Scientist: The target here is a carboxypeptidase-like regulatory domain-containing protein from the bacterium Filimonas zeae, possibly just one domain of it. The binder is an antibody Fv with a heavy chain, HC, and a light chain, LC, each numbered straight through from its first residue.

Target: MLSGHVTTIYGAPLAGVQVNVVGYNLQTYTDGQGFYLFTNVPAAATKLFFNFIGYYPYEYLLNPFSHIYNLEMEWYTDEEWIFGSKKNNLVN

Starting design, HC then LC: VH: QVQLQESGPGLVAPSQSLSITCTVSGFSLTSYFVNWVRQPPGKGLEWLGMIFDDGRTLYNSALKSRLSISKDNSKSQVFLKMNSLHTDDTARYYCARVKQNSLEYWGQGTTLTVSS VL: DIVLTQSPASLSASVGETVTITCRASGNIYNVLAWYQQKQGKSPQLLVYSGSNLADGVPSRFSGSGSGTQYSLKINSLQPEDFGSYYCQHAYLRYITFGGGTKLEIK

Folding the sequences together gives this model.
């Protein structure tokens, strides 16, 4: 069983985030409080993948000692700042 | 009931600017993202950009220099503006709401013709 | 940027036939893929999200499959209302990108 909460970098819950068990056809979505739950996860699973339209995707390595994986997601931006420069936001 | 409806000028001359309004009902613009998509006659779908619930925007990189998306939350309206129109901008323009990384609700679209 | 290539671009089929439309991504999109149907003169309608999940009200004769870079939409036992255009779409990374479309025409 794996679960967690997904929020913005400011702590606001994100609903509708896709959470995949990588390498399996197994996915769920966060609810209105940003909560997701997998009741059964294959023992060979090693990663979770998080995607939400307009946000940077994230790959989380599974740890055999943890069943809770919380994530703060960062959104994309194209806007430049008036008083300073923000370098290109896309660094993989 | 979720609805989106586009309205625009219909016909515009080249080099002028476009302004199209998406009026939404059944949901709040402070809680959902709205996207713009266009379709030239007989051609496929092209994503133009989106506006987030908090007002941040993201644009198709090929069109970014000519696009501006804004909204008025109190009027339930999203605005698409495009400068320096070409005849290639002739298309049907749609607004759509995001759910689960997909565009679940679409407006009927409005046709823009760019012609001298 | 990840490009979607749909094939075929057009397809003729008869009512009752089974057809498959493919969508290839230039890189892994982790099932962040949707399928849309567009009937002539109408707005697109969501059929499938997350690679294989049917949207509400979509008939079970539609199915999506695939993973990684290869995705398919299958339509079993075509009905008269199924003719039109079909588009795949990904929302991986910062962009929404559509495939080029597949026209499905009556034979």
């Amino acid at each position: 069983m794996l679960s967690g909460h997904v929020t913005t970098i400011y702590g606001a819950p994100l609903a509708g985030v896709q959470v995949n068990v990588v390498g399996y056809n197994l996915q769920t979505y966060t609810d209105g409080q940003g909560f997701y739950l997998f009741t059964n996860v294959p023992a060979a699973a090693t990663k979770l993948f998080f995607n939400f339209i307009g946000y940077y995707p994230y790959e989380y390595l599974l740890n055999p000692f943890s069943h809770i994986y919380n994530l703060e997601m960062e959104w994309y931006t194209d806007e430049e700042w008036i008083f300073g420069s923000k370098k290109n936001n896309l660094v993989n | 009931q979720v609805q989106l409806q586009e309205s625009g000028p219909g016909l515009v001359a080249p080099s002028q600017s476009l302004s199209i309004t998406c009026t939404v009902s059944g949901f709040s613009l402070t809680s959902y993202f709205v996207n713009w998509v266009r379709q030239p006659p007989g051609k496929g779908l092209e994503w133009l950009g989106m506006i987030f619930d908090d007002g941040r925007t993201l644009y198709n990189s090929a069109l970014k220099s000519r696009l501006s998306i804004s909204k008025d939350n109190s009027k339930s309206q999203v605005f698409l503006k495009m400068n320096s129109l070409h005849t290639d901008d002739t298309a049907r323009y749609y607004c759509a709401r995001v759910k689960q990384n997909s565009l679940e609700y679409w407006g009927q679209g409005t046709t823009l013709t760019v012609s001298s | 940027d990840i490009v979607l290539t749909q094939s075929p671009a057009s397809l003729s089929a008869s009512v009752g036939e089974t057809v498959t439309i493919t969508c290839r991504a230039s890189g892994n999109i982790y099932n962040v893929l949707a399928w849309y149907q567009q009937k002539q003169g109408k707005s697109p309608q969501l059929l499938v999200y997350s690679g294989s999940n049917l949207a509400d009200g979509v008939p079970s004769r539609f199915s999506g499959s695939g993973s990684g870079t290869q995705y398919s939409l299958k339509i079993n036992s075509l009905q008269p209302e199924d003719f039109g255009s079909y588009y795949c779409q990904h929302a991986y990374l910062r962009y929404i990108t559509f495939g080029g479309g597949t026209k499905l025409e009556i034979k």

How does the starting design sit?

Colleague: It straddles a strand face and the loops beside it. HC F33, M50, F52 and V98 gather around target loop residues F52 to Y55, and HC R56 and L58 lie against target W75 and Y76. HC K64 forms a salt bridge with target D78. On the other side, LC Y30 and S50 run along strand residues Q18, N20, Q27 and Y29, while LC L93 and R94 cover target P57 and Y76. Bear in mind that the poses and binding effects we discuss all come from a model's predicted structures; nothing has been measured.

Scientist: Start with a pair: HC R56K in CDR-H2, which keeps the positive charge, and LC N31Y in CDR-L1, which swaps a small polar residue for a large aromatic one. Is the pair deleterious to binding of the target?

Colleague: No, it is predicted to be advantageous, so both edits enter the working design. K56 stays against target W75, much as R56 did. The larger change is at LC 31: N31 only grazes the target, while Y31 lies against target Y24, N25 and Q27. The added aromatic surface may help, but the edits came together, so neither can be credited alone.

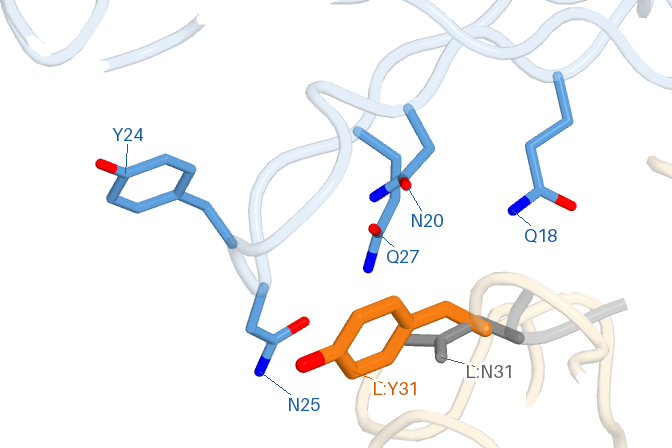
LC N31Y close up, with the old side chain in gray, the new one in orange and target residues Q18, N20, Y24, N25 and Q27 in blue. The close-ups each come from a single predicted structure, whose polar contacts are dashed; only those that persist from model to model count as bonds in the text.

Scientist: Next door in CDR-L1, LC V32N replaces a greasy side chain with a polar one. Could you check whether it gives the target a stronger partner than the working design?

Colleague: Yes, a stronger partner by prediction, and N32 is carried forward. V32 rests against target N51; N32 turns up against target Q18 instead. A polar side chain plausibly suits that polar neighbor better. Elsewhere, HC L58 gains contact with target I53 and G54, though HC N101 loses its hydrogen bond to the backbone of I53.

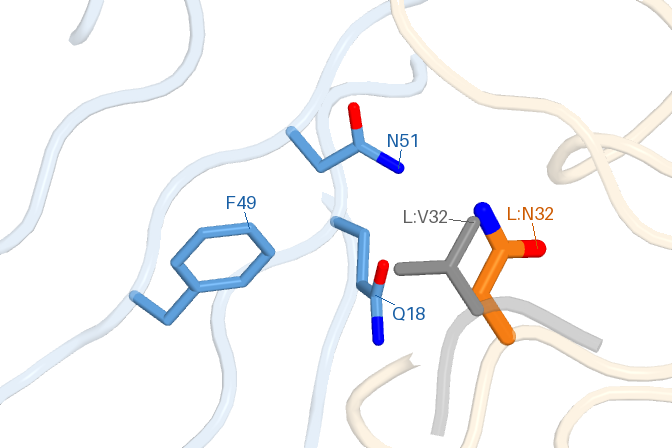
LC V32N close up, with target residues Q18, F49 and N51.

Scientist: Now HC Q100R in CDR-H3 together with LC L93N in CDR-L3. Summarise the binding consequence for the target.

Colleague: Reduced binding, according to the model, so neither edit is kept. R100 still touches target Y29, as Q100 does. At LC 93, the backbone hydrogen bonding with target G54 survives and so does the contact with P57, but N93 loses L93's contact with Y76. The smaller side chain may simply cover less, although the pairing leaves the blame unassigned.

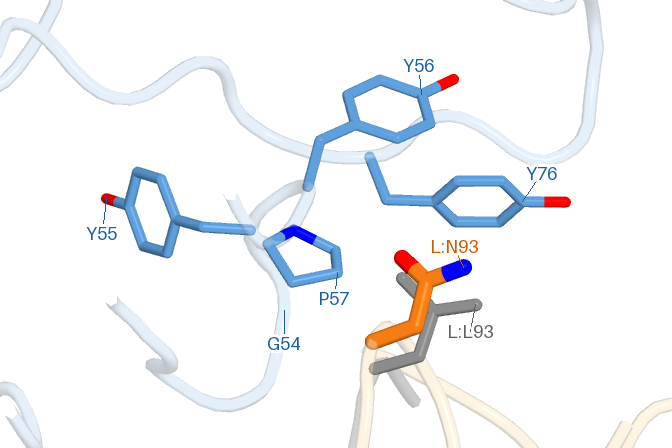
LC L93N close up, with target residues G54, Y55, Y56, P57 and Y76.

Scientist: LC Y30D, in CDR-L1, trades an aromatic for a short acid. Up, down, or flat: predicted binding after this edit?

Colleague: Down, by a large margin, and Y30 stays. In the working design, Y30 lies against target V22 and F49, hydrogen-bonds to E59, and uses its backbone to hydrogen-bond Q18. D30 has only a hydrogen bond to target N20. The likely problem is lost aromatic surface, made worse by a negative charge in the neighborhood of acidic E59.

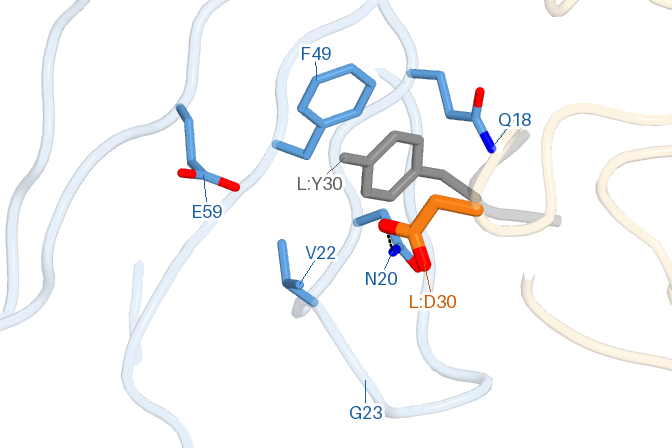
LC Y30D close up, with target residues Q18, N20, V22, G23, F49 and E59.

Scientist: Back to LC 32, where the working design has N. Does the N32T variant still hold onto the target as well as before?

Colleague: No, it is predicted to hold on far less well, so N32 remains. T32 leaves target Q18 and sits against N51, the same residue the original V32 touched. Neighboring LC Y31 also loses target Y24 and Q27. Losing the polar match with Q18 may contribute, but that one contact seems a thin explanation for so large a drop.

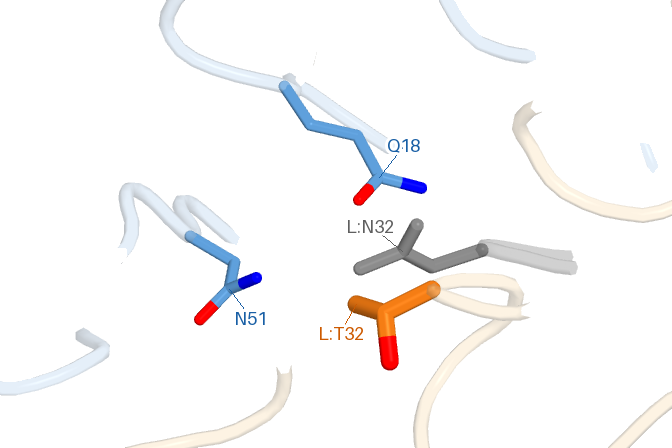
LC N32T close up, with target residues Q18 and N51.

Scientist: Two edits in CDR-L3: LC R94D, which reverses a charge, and LC Y95E, which replaces an aromatic with an acid. Is the pair deleterious to binding of the target?

Colleague: No, the model finds it advantageous, and both edits join the working design. That is surprising from the contacts. R94 touches target Y76 and forms a salt bridge with D78; D94 keeps Y76 but places like charge near D78. Residue 95 only skims target I53 before and after. The contacts don't explain the gain, and the two edits can't be separated.

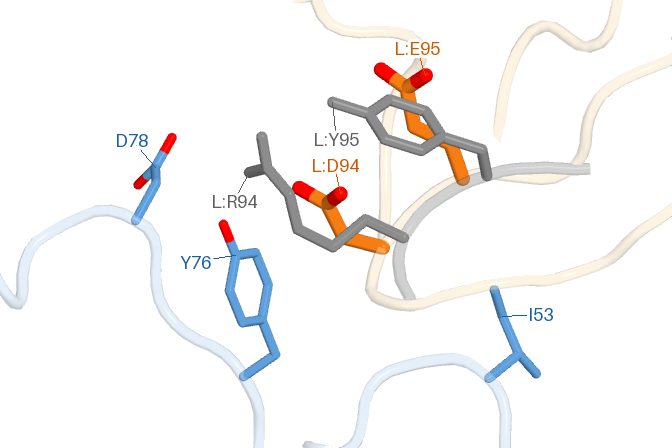
LC R94D and Y95E close up, with target residues I53, Y76 and D78.

Scientist: HC L58Q in CDR-H2 comes with LC S50M in CDR-L2, so one site turns polar and the other greasy. Does this pair give the target a stronger partner than the working design?

Colleague: No, a much weaker one by prediction, and both edits are dropped. L58 nestles against target I53, G54 and W75. S50 hydrogen-bonds to Y29 and, through its backbone, to Q27. With the edits, the model can't settle where either new side chain goes. Polar Q58 probably suits the greasy I53 and W75 poorly, but M50 could be just as much to blame.

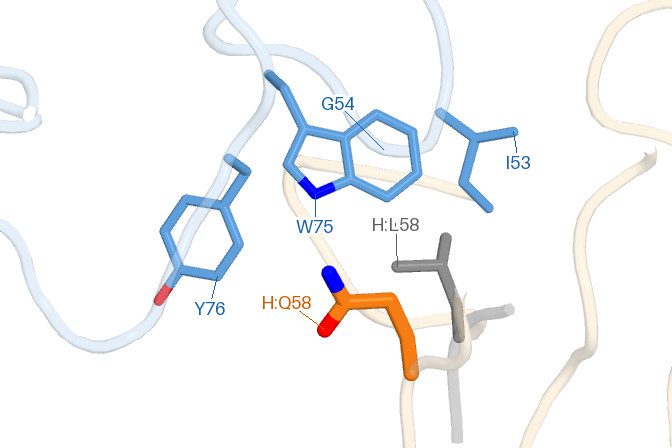
HC L58Q close up, with target residues I53, G54, W75 and Y76.

Scientist: LC Y30L keeps position 30 greasy but removes the ring and its hydroxyl. Summarise the binding consequence for the target.

Colleague: Strongly reduced binding, as modelled, so Y30 stays again. L30 still meets target F49, but the contacts with N20 and V22 go, along with the hydrogen bonds to Q18 and E59. Greasiness alone seems not to be enough here; the tyrosine appears to matter for both its ring and its polar end.

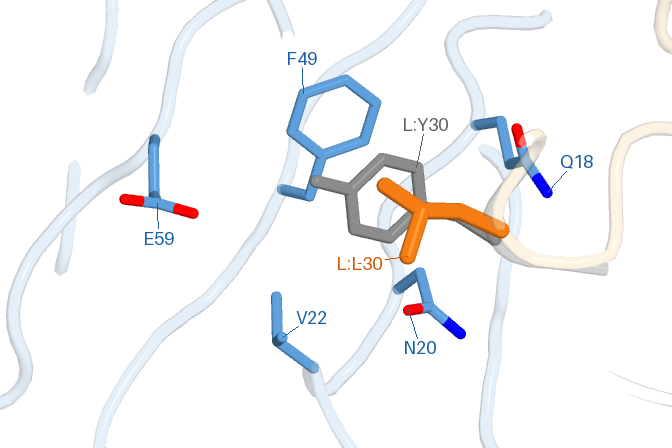
LC Y30L close up, with target residues Q18, N20, V22, F49 and E59.

Scientist: What about HC L58Y in CDR-H2 with LC S52Y in CDR-L2, both bringing in tyrosine? Up, down, or flat?

Colleague: Down, and steeply, in the predictions; neither is adopted. Y58 gains hydrogen bonds to the backbone of target G54 and Y76 but gives up I53 and W75. At LC 52, S52's hydrogen bond to target N25 is replaced by contact with N25 and Q27. New hydrogen bonds may not repay the lost greasy contact at HC 58, though S52Y could share the blame.

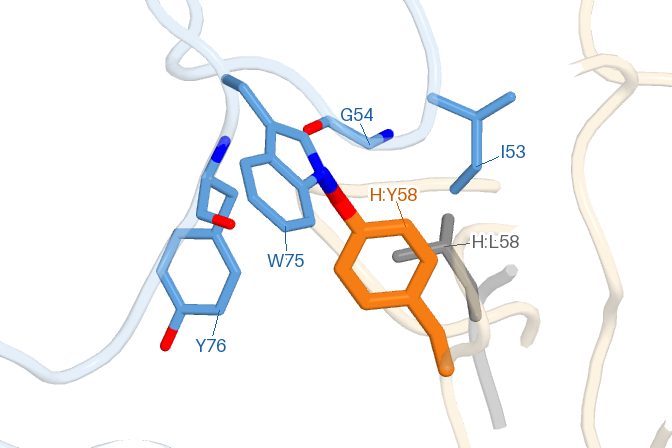
HC L58Y close up, with target residues I53, G54, W75 and Y76.

Scientist: A milder pair: HC F33L in CDR-H1, and LC D94E, which lengthens the acid in CDR-L3. Does this variant still hold onto the target as well as before?

Colleague: Yes, just as well by prediction, but with no gain the working design is unchanged. L33 touches target F52 as F33 does. E94, like D94, lies against Y76 with its charge near D78. Both swaps preserve the character of the side chain, which fits the flat result.

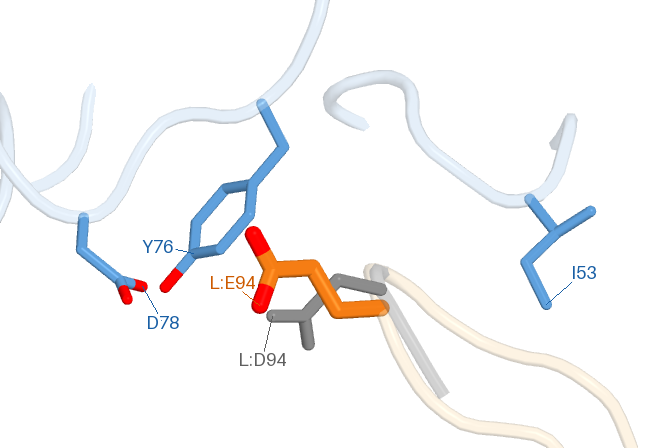
LC D94E close up, with target residues I53, Y76 and D78.

Scientist: HC Q100E puts a negative charge in CDR-H3. Is it deleterious to binding of the target?

Colleague: No, it is predicted to be neutral, and Q100 stays. E100 keeps the same contact with target Y29. The model shows no charged target partner for it, so the new charge plausibly has little to gain or lose.

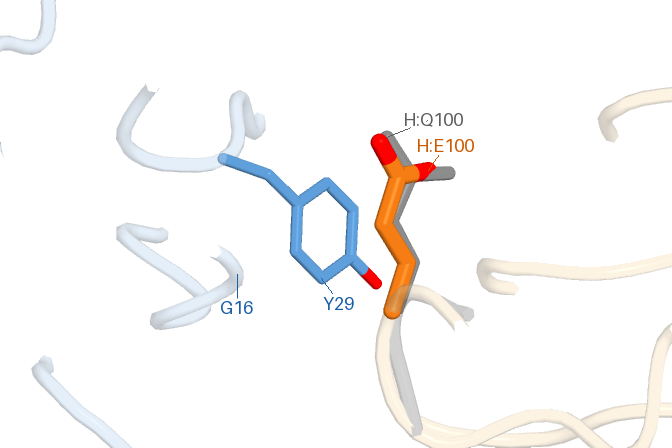
HC Q100E close up, with target residues G16 and Y29.

Scientist: Then LC Y30Q in CDR-L1 with LC S50H in CDR-L2. Could this pair make a stronger partner for the target than the working design?

Colleague: No, a far weaker one is expected, and both are rejected. Q30 keeps only target F49. H50 actually looks busier than S50, with hydrogen bonds to Q18 and Q27 and contact with Y29. HC L58 meanwhile loses I53, G54 and W75. Since Y30D and Y30L each fell sharply alone, losing the tyrosine could account for much of this, but S50H isn't cleared.

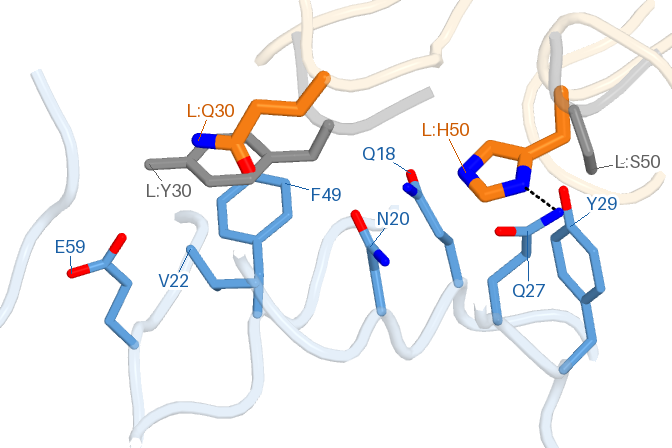
LC Y30Q and S50H close up, with target residues Q18, N20, V22, Q27, Y29, F49 and E59.

Scientist: HC Q100W in CDR-H3 and LC S50Y in CDR-L2 add two large aromatics. Summarise the binding consequence for the target.

Colleague: Severely reduced binding, on the model's account, so Q100 and S50 remain. W100 still meets target Y29. Y50 reaches the backbone of G16 and Q18 through hydrogen bonds, but S50's links to Q27 vanish, and HC L58 loses I53 and G54. Bulk at LC 50 may disturb a close fit, though W100 could be responsible too.

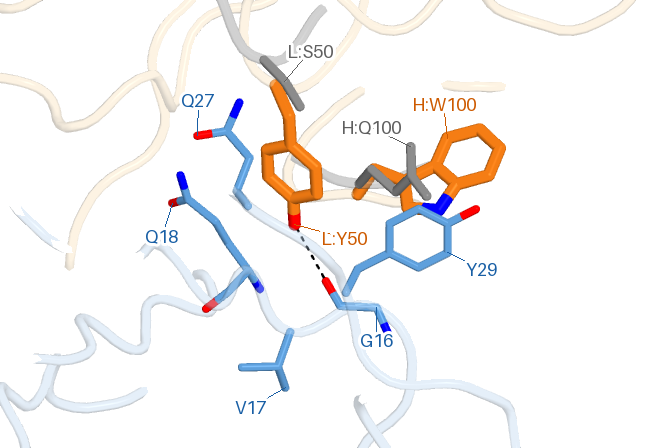
LC S50Y and HC Q100W close up, with target residues G16, V17, Q18, Q27 and Y29.

Scientist: Two tryptophans now: HC K56W in CDR-H2 and LC D94W in CDR-L3. Up, down, or flat?

Colleague: Down, with a large predicted loss, so K56 and D94 stay. Despite its size, W56 hardly meets target W75, which K56 does contact. W94 still lies against Y76, without the like charge near D78. HC L58 loses I53, G54 and W75. The bulk may upset the surrounding fit, but the pair doesn't show which tryptophan does the harm.

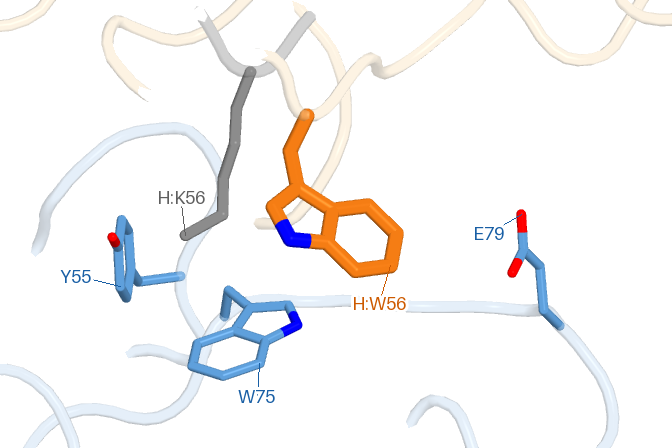
HC K56W close up, with target residues Y55, W75 and E79.

Scientist: HC K56R restores the starting residue at that position. Does it still hold onto the target as well as before?

Colleague: Yes, just as well by prediction, and K56 is kept. R56 touches target W75 and adds a hydrogen bond to Y55, while HC L58 loses G54. Both side chains are long and positively charged, so equivalence is reasonable. It also hints that N31Y, rather than R56K, mattered more in the first pair, although the background has changed since.

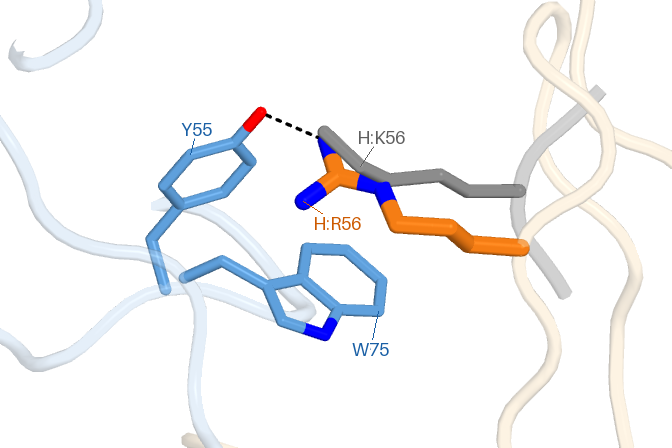
HC K56R close up, with target residues Y55 and W75.

Scientist: HC V98L in CDR-H3 adds a little greasy bulk. Is it deleterious to binding of the target?

Colleague: No, it is predicted to be advantageous, and L98 enters the working design. V98 has no steady contact with the target by this stage, and L98 only brushes I53. Slightly more greasy surface near I53 might help, but so faint a contact doesn't really explain the gain.

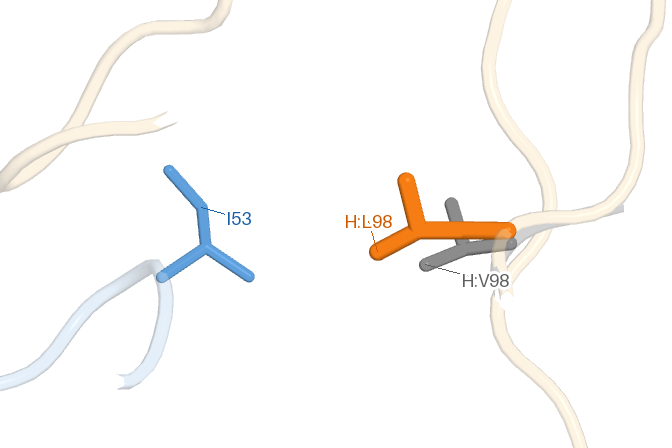
HC V98L close up, with target residue I53.

Scientist: HC F33H revisits CDR-H1 with a more polar ring. Would it give the target a stronger partner than the working design?

Colleague: No, an equivalent one by prediction, so F33 stays. H33 makes only slight contact with target F52, where F33 sits firmly. HC F52 picks up that same target residue, and LC I96 gains I53, which may compensate.

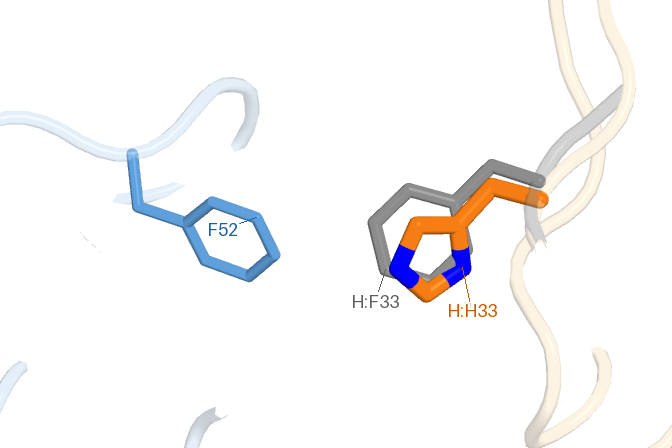
HC F33H close up, with target residue F52.

Scientist: And LC L93K in CDR-L3, a greasy side chain exchanged for a long charged one. Summarise the binding consequence for the target.

Colleague: Unaltered binding, as computed, and L93 stays. K93 keeps the backbone hydrogen bonding with target G54 and the contacts with P57 and Y76. The length of the side chain may let it cover the same surface despite its charge.

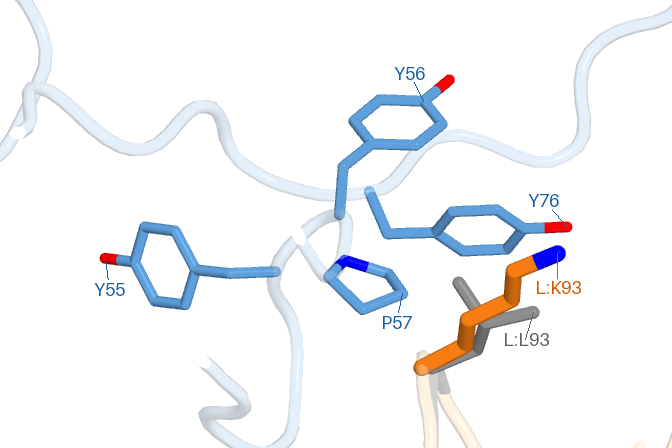
LC L93K close up, with target residues Y55, Y56, P57 and Y76.

Scientist: So which design stands as the best overall?

Colleague: The one carrying HC R56K and V98L with LC N31Y, V32N, R94D and Y95E. It is predicted to bind far better than the starting design.

Final design, HC then LC: VH: QVQLQESGPGLVAPSQSLSITCTVSGFSLTSYFVNWVRQPPGKGLEWLGMIFDDGKTLYNSALKSRLSISKDNSKSQVFLKMNSLHTDDTARYYCARLKQNSLEYWGQGTTLTVSS VL: DIVLTQSPASLSASVGETVTITCRASGNIYYNLAWYQQKQGKSPQLLVYSGSNLADGVPSRFSGSGSGTQYSLKINSLQPEDFGSYYCQHAYLDEITFGGGTKLEIK

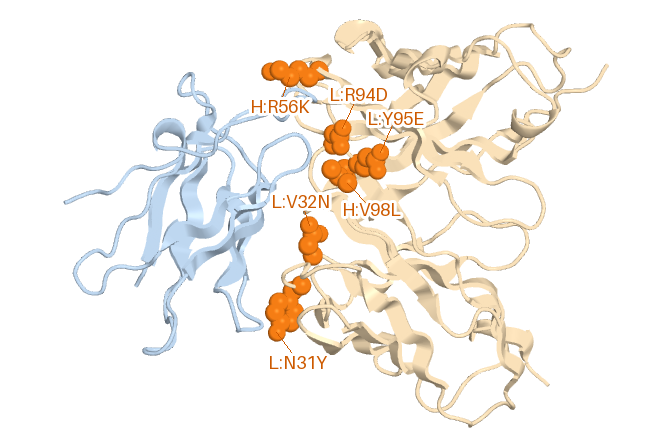
The whole final complex, with the target in pale blue, the binder in pale orange and the side chains that differ from the start as orange spheres.

Scientist: What, then, does this target want from a binder?

Colleague: The predictions favor a tyrosine at LC 30 most clearly: acid, greasy and polar replacements all fall far behind, two of them tested alone. It offers a ring to target V22 and F49 and a hydrogen bond to E59. Beside it, LC 32 favors N, near target Q18, over V or T, and an aromatic at LC 31 looks useful over Y24, N25 and Q27.

At HC 58, the favored side chain is greasy L, set against I53, G54 and W75; Q and Y both did badly, but always with a partner edit. LC 50 favors small S, next to Q27 and Y29, with the same caution about M, H and Y. HC 56 accepts K or R against W75, and W is best avoided there, though it was tried only alongside D94W.

Other positions are more forgiving. HC 33 takes F or H, and probably L. HC 100 takes Q or E, while R and W appeared only in losing pairs. LC 93 takes L or K, which both reach Y76; shorter N looks risky. An acid at LC 94 is tolerated despite target D78, and L at HC 98 is favored over V, but the contacts explain neither well.

The broader lesson is to protect the tyrosine at LC 30 and the greasy contact at HC 58, and not to assume that more bulk or more hydrogen bonds mean stronger predicted binding. Whether any of these designs truly binds remains unknown.